Target, a PaaI family thioesterase from Enterobacteriaceae: MFSEHPDGSVCADYTANHRHQGYTGLLHGGMTSTLLDAAMTHCLFMQGVQALTAELTVRFISPVCTGDKLMVCARLLGQRRGIYLLEAWLTKGQQQTVARATAKFIVPSQDIALAHR

Starting minibinder, 65 residues: SEEPKVLSDEDKAEVRRIVEEVKRNPSRGTTQELKRRYYKLWEKHGGSKRAATAIFDFIFHELLQ

Predicted starting complex, target first:
Amino acid sequence: MFSEHPDGSVCADYTANHRHQGYTGLLHGGMTSTLLDAAMTHCLFMQGVQALTAELTVRFISPVCTGDKLMVCARLLGQRRGIYLLEAWLTKGQQQTVARATAKFIVPSQDIALAHR
Amino acid sequence: SEEPKVLSDEDKAEVRRIVEEVKRNPSRGTTQELKRRYYKLWEKHGGSKRAATAIFDFIFHELLQ
């Protein structure tokens, strides 16, 4: 079950502006991935958790253009034994999802890292 | 004038430099570097929620410029 309450979720509004990036007019897919990963990282920060991205899956649905009004959101889906599951999404115009991510974050453990050898 | 600022001018300059690196080469490597520097800056400011919010909001604003 996922909470719709704001205390576990983060959302922010921004306008894409690429005037100084040449003539593409499109947000690079790597930038989209960076925004989504950063949003999930911030979601954990608000809960006092410092963790590393262990797995990241991004689905690119629609292009993002200069001048698009964007909302980036992330929320914690669950946690167990130092593994945190998160999702994030980027919307255009409040209703159109243009990209979506899911991720596993881990709190670093020296014993766990050594056990994988 | 000993009131702590959430983000100093030096903090903002550091964030802009990191974001510029990501913009030039948006990759897994530059994203991880951005996150490491975010962690360090956050710890420098006591690891507070206010600091996290201020740093993150500034990063997102800069990434989308």

The site centred on the target's helical stretch from G30 to M46, with Y14 and V72 on neighbouring strands and Q50 on a loop. The binder met it with three helices and a loop. All structures and effects here were computed by modelling and comparing complexes, and none was measured.

## Mutant 1: E43S

Binder E43, in helix 2, hydrogen-bonded to target Q50. E43S had a neutral predicted influence on binding and was not kept. Serine made no lasting target contact, so the bond was probably dispensable.

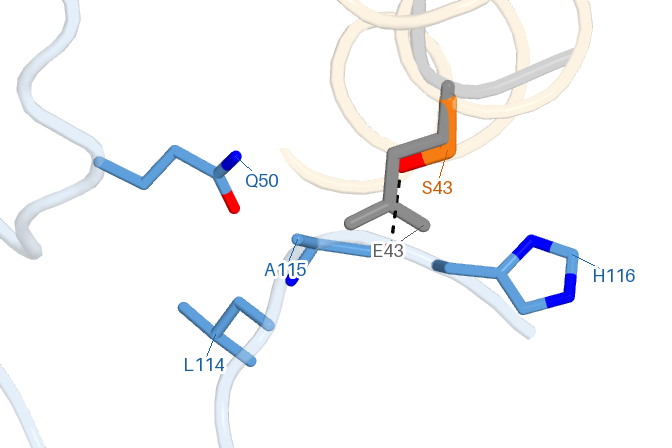
E43S near target Q50, with the old side chain gray, the new one orange and target residues blue. Throughout, dashed lines are the polar contacts of just the one model drawn; only those that persist from model to model count as bonds in the text.

## Mutant 2: F60R

Binder F60, in helix 3, sat against target Y14, L35, A38, A39 and V72. F60R seemed unfavorable to predicted binding and was dropped. The complex could not be modelled reliably, but burying a charge in this hydrophobic pocket would likely be costly.

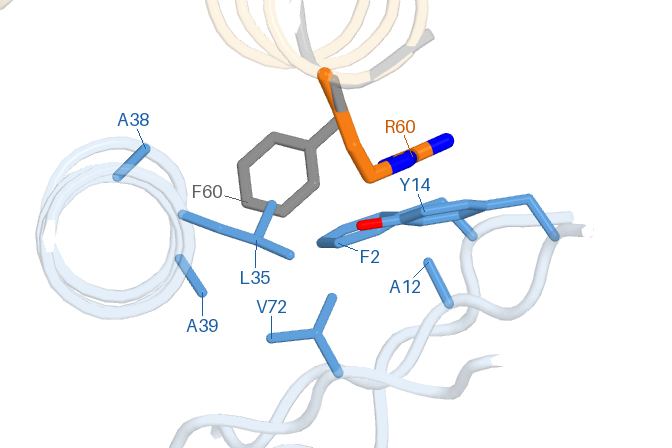
F60R among target Y14, L35, A38, A39 and V72.

## Mutant 3: H61W

Binder H61, in helix 3, only grazed target Y14. With H61W in place, predicted binding was about the same, and histidine stayed. Tryptophan also just brushed Y14, so its larger ring apparently found little extra surface.

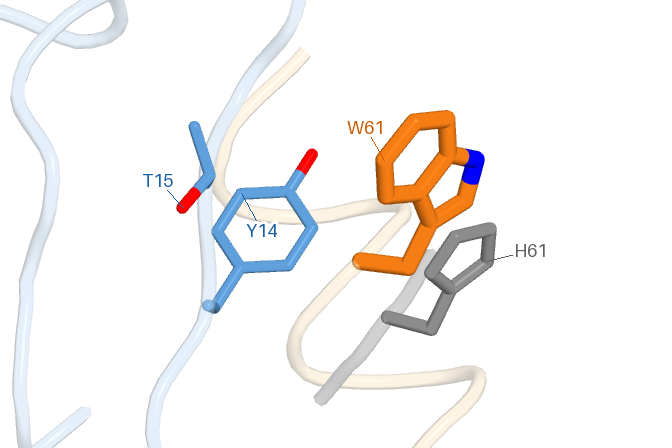
H61W near target Y14 and T15.

## Mutant 4: T31K

Binder T31, in helix 2, hydrogen-bonded to target T34 and lay against T34 and D37. Carrying T31K, the binder was predicted to bind like the starting design, which was retained. Lysine still touched target T34 and bonded to S33, perhaps offsetting the packing lost by binder P26 against target M31 and by binder K35 against target D37.

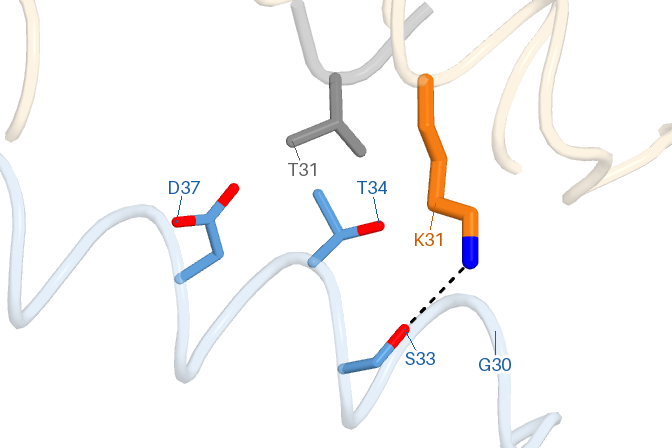
T31K beside target S33, T34 and D37.

## Mutant 5: F60Y and L64F

In helix 3, binder F60 filled the hydrophobic pocket, while L64 touched target Y14 and L35 and shared a backbone hydrogen bond with N17. The F60Y/L64F variant was predicted to bind worse and was dropped. No reliable binding geometry emerged, and this pair alone could not show which mutation was responsible.

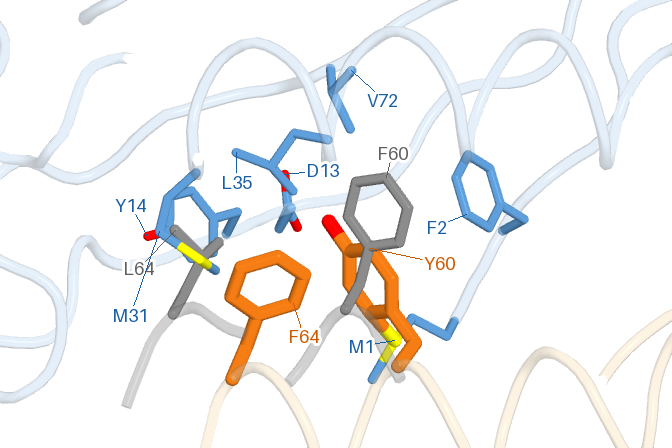
F60Y and L64F with target Y14, L35 and V72.

## Mutant 6: Y39K

Binder Y39, in helix 2, rested on target F45 and Q50 and hydrogen-bonded to the A51 backbone. With Y39K, predicted affinity rose sharply, making this the best design so far. Lysine kept both packing partners and bonded to Q50 instead, while binder Y38 settled against target H42. The tyrosine hydroxyl may have imposed an awkward fit at this loop.

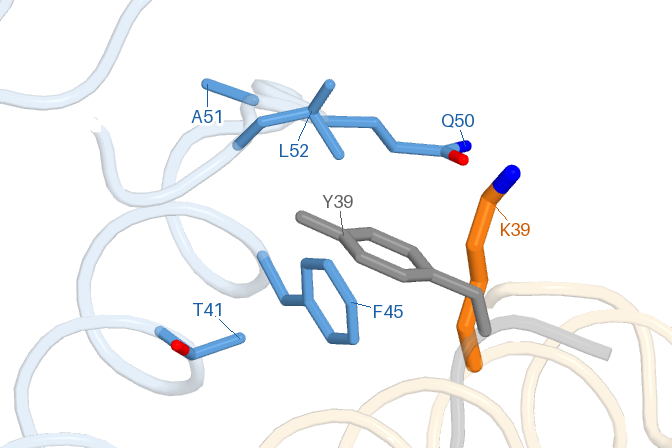
Y39K beside target F45, Q50 and A51.

## Mutant 7: L64F

In the Y39K design, binder L64 touched target Y14, L27 and L35 and bonded to N17 through the backbone. L64F disfavored predicted binding and was not kept. Phenylalanine reached target T15 and A16 but left L27 and N17. Binder K23 also lost target M31, and binder D57 its bond to target Y14, suggesting that the ring displaced the binder.

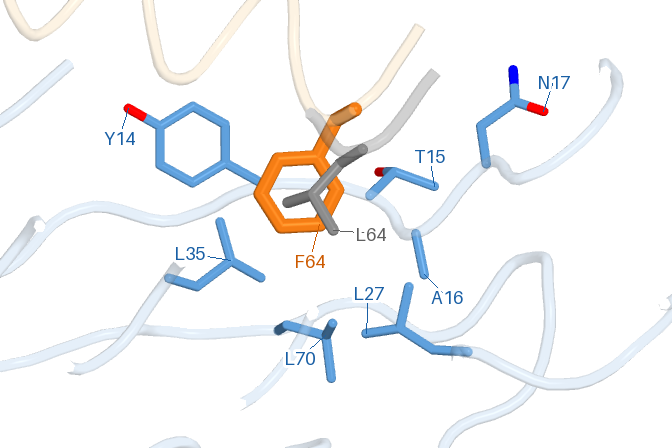
L64F among target Y14, T15, A16, N17 and L35.

## Mutant 8: V22M

Binder V22, in helix 1, leaned on target T34. Placed in the best design so far, V22M seemed highly unfavorable to modelled binding, so valine stayed. Methionine added target M31, but binder P26 lost M31, binder T31 lost target D37, and binder K35 lost its bond to target T41. The longer side chain probably crowded its neighbours.

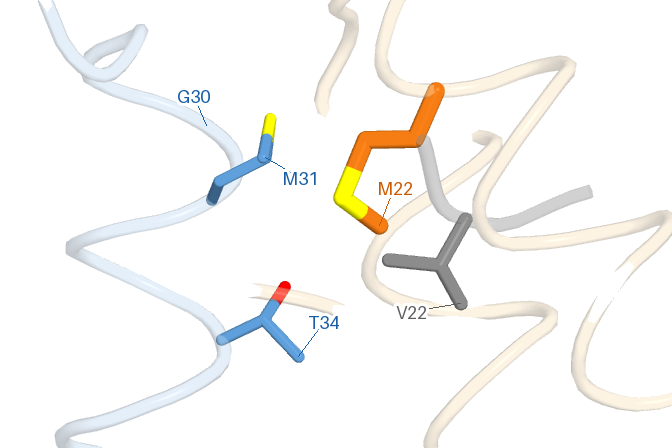
V22M near target G30, M31 and T34.

## Mutant 9: P26Y

Binder P26, in the loop after helix 1, lay against target G30 and M31. With P26Y in place, computed binding was much weaker, and the mutation was dropped. Tyrosine added target H28, but binder V22 and T31 both came away from target T34. Compact, rigid proline may have shaped the loop so that these neighbours could seat.

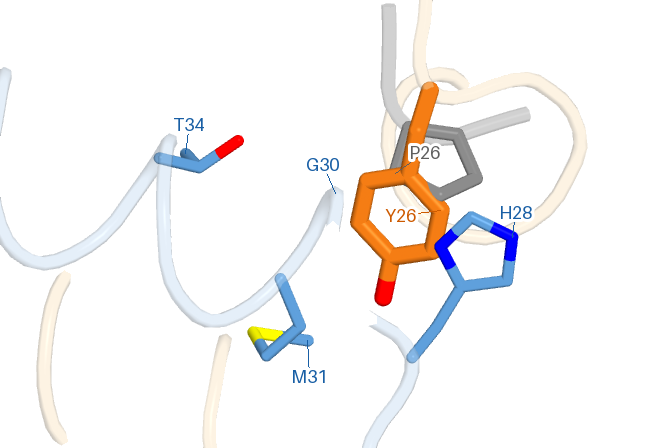
P26Y beside target H28, G30, M31 and T34.

## Mutant 10: K39F and F56M

Binder K39 touched target F45 and Q50, bonding to the latter, while binder F56, in helix 3, covered target F2, A38, A39 and H42. Carrying K39F and F56M, the binder was predicted to bind far better, and both were carried forward. F39 gave up the hydrogen bond but added target T41, and M56 kept all the earlier partners except A39. A ring without a hydroxyl and a flexible methionine may both have suited this surface, though their effects were not separated.

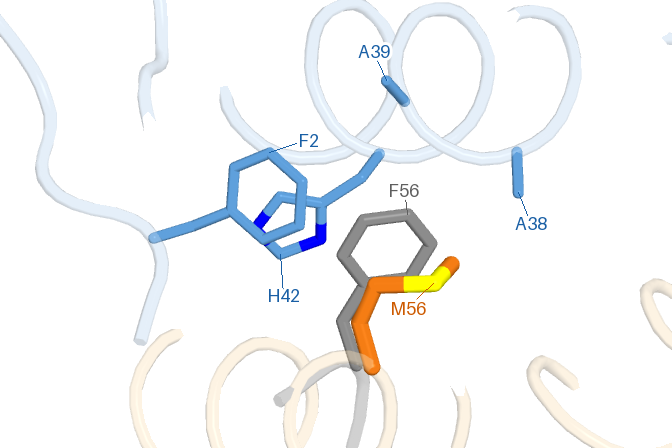
F56M among target F2, A38, A39 and H42.

## Mutant 11: W42A

Binder W42, in helix 2, now rested on target F45. The W42A variant was predicted to bind better and became the best design so far. Alanine still touched F45, and binder Y38 gained target T41. Removing bulk plausibly let helix 2 sit closer.

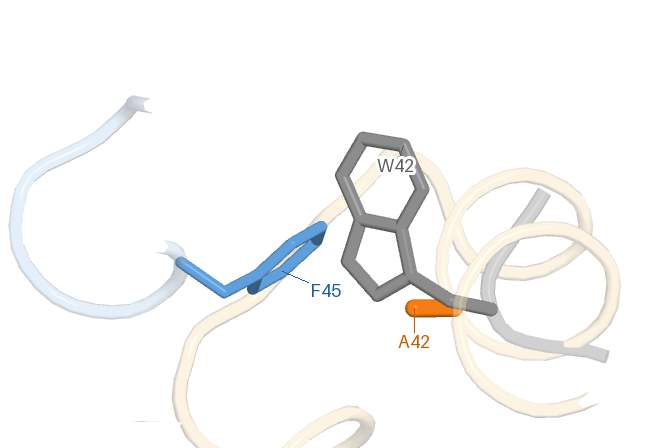
W42A beside target F45.

## Mutant 12: E21L and H45N

Binder E21, in helix 1, and H45, in helix 2, had no consistent target partners. With E21L and H45N, predicted affinity stayed where it was, and neither was kept. The new residues also stayed clear of the target, which likely explains the result.

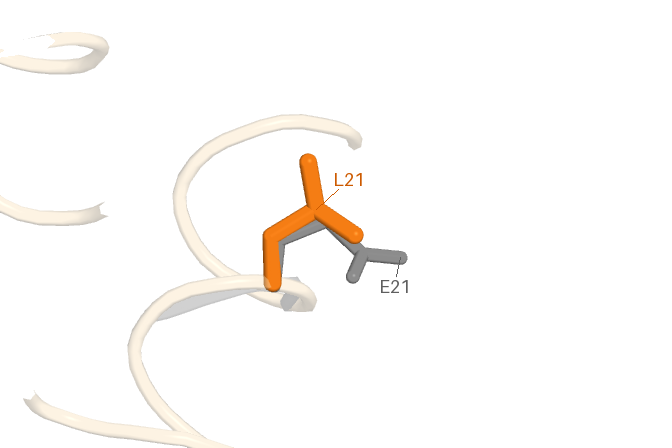
E21L, with no target residue close enough to draw.

## Mutant 13: V22Q and L64F

Binder V22 touched target T34, while binder L64 touched target Y14 and L35 and made backbone bonds with N17 and H18. Together, V22Q and L64F disfavored predicted binding and were dropped. Glutamine bonded to target T34, and phenylalanine spread onto T15, A16 and L70 but lost the H18 bond. Larger residues may again have disturbed the fit, although V22Q was not tested alone.

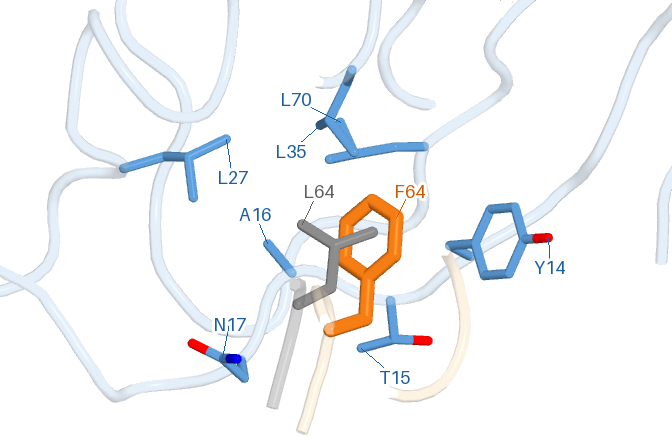
L64F among target Y14, T15, A16, N17 and L70.

## Mutant 14: F60Y

Binder F60 contacted target F2, Y14, L35, A38, A39 and V72. F60Y seemed inconsequential for predicted binding, and phenylalanine stayed. Tyrosine lost both alanines but bonded to the target L35 backbone, possibly an even trade. This pointed to L64F as the liability in mutant 5, though the background differed.

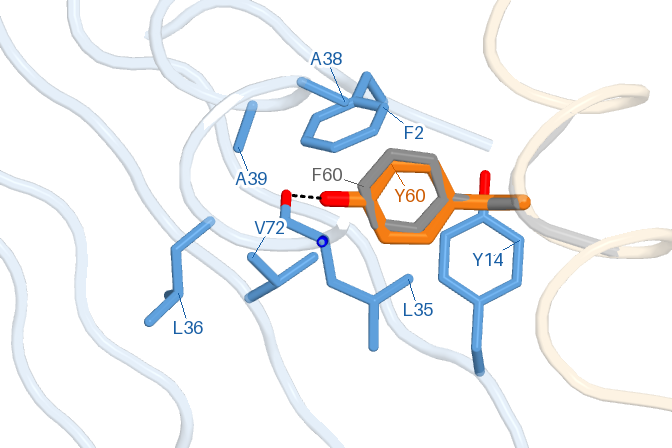
F60Y among target F2, Y14, L35 and V72.

## Mutant 15: K35L

Binder K35, in helix 2, lay along target D37 and T41, forming a salt bridge with D37 and hydrogen bonds with target T41 and T53. With K35L in place, modelled binding was about the same, so lysine was retained. Leucine touched target D37, A38 and T41, while binder Q32 engaged target L52 and T53, perhaps compensating for the lost polar links.

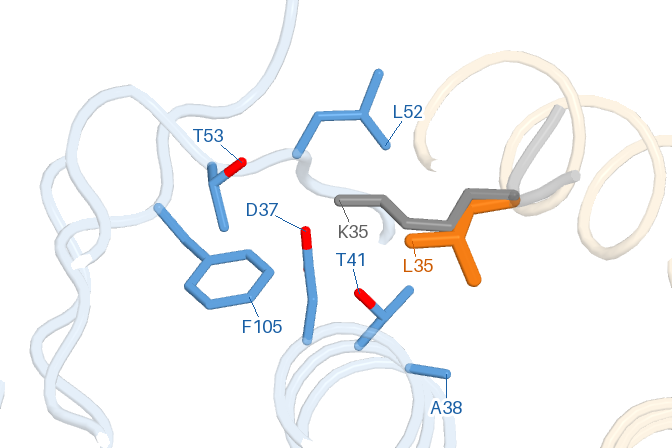
K35L near target D37, A38, T41 and T53.

## Mutant 16: L34F and H61E

Binder L34, in helix 2, skimmed target T34, and binder H61 now rested on target Y14. Carrying L34F and H61E, the binder was expected to bind far worse, and neither was kept. F34 reached target A38, E61 scarcely met Y14, and binder T31 lost its hold on target T34. The ring may have shifted helix 2, but either mutation could have been responsible.

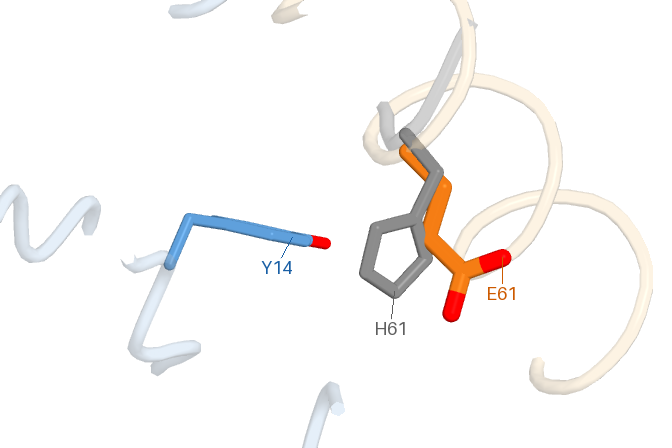
H61E beside target Y14.

## Mutant 17: R28P

Binder R28, early in helix 2, hydrogen-bonded to the target A54 backbone. The R28P variant was predicted to bind about equally and was not adopted. Proline had no lasting target contact, so the bond probably mattered little, and a helix's first turn often tolerates proline.

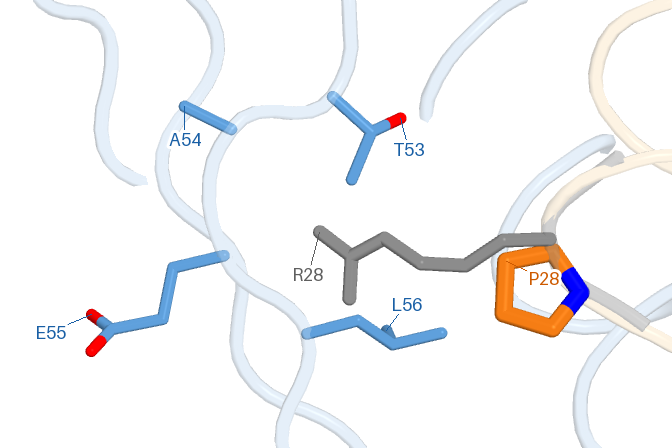
R28P near target T53, A54 and E55.

## Mutant 18: K49S

Binder K49, in helix 3, formed a salt bridge with target E4 and touched M46. With K49S, computed affinity held steady, and lysine stayed. Serine kept only M46, suggesting that the salt bridge added little.

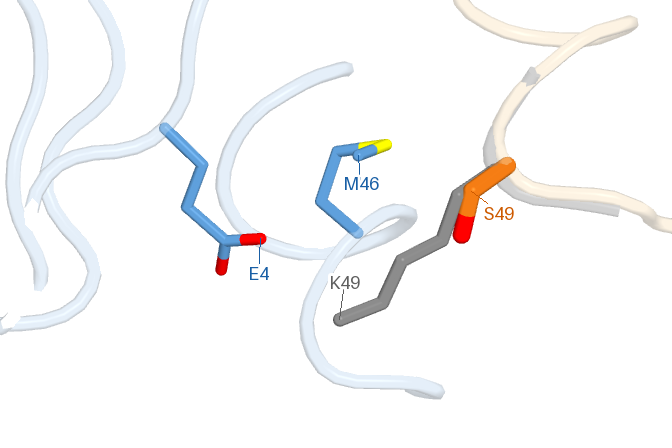
K49S beside target E4 and M46.

## The best design and what the target favored

The best design overall carried Y39F, W42A and F56M relative to the start, and was predicted to bind far better: SEEPKVLSDEDKAEVRRIVEEVKRNPSRGTTQELKRRYFKLAEKHGGSKRAATAIMDFIFHELLQ

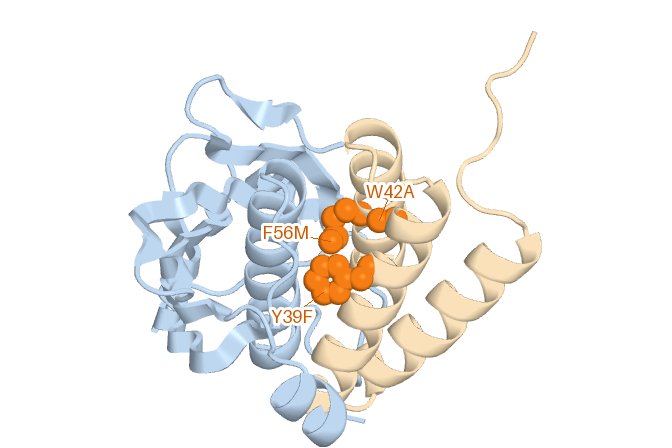
The final complex, with the target pale blue, the binder pale orange and side chains differing from the start as orange spheres.

The predictions favored close, largely hydrophobic packing along the target helix. On binder helix 3, this meant phenylalanine or tyrosine at 60 for the pocket lined by target Y14, L35 and V72, and leucine at 64. Near target F45, they favored alanine over tryptophan at binder 42 and lysine over tyrosine at 39, with F39 plus M56 better still. Near target M31 and T34, they favored the binder's compact V22 and P26.

Polar contacts from binder positions 28, 31, 35, 43 and 49 were individually replaceable. The predictions argued against arginine at 60, larger side chains at 22, 26 and 64, and the L34F/H61E pair. Extra bulk often reached new target residues while costing contacts elsewhere.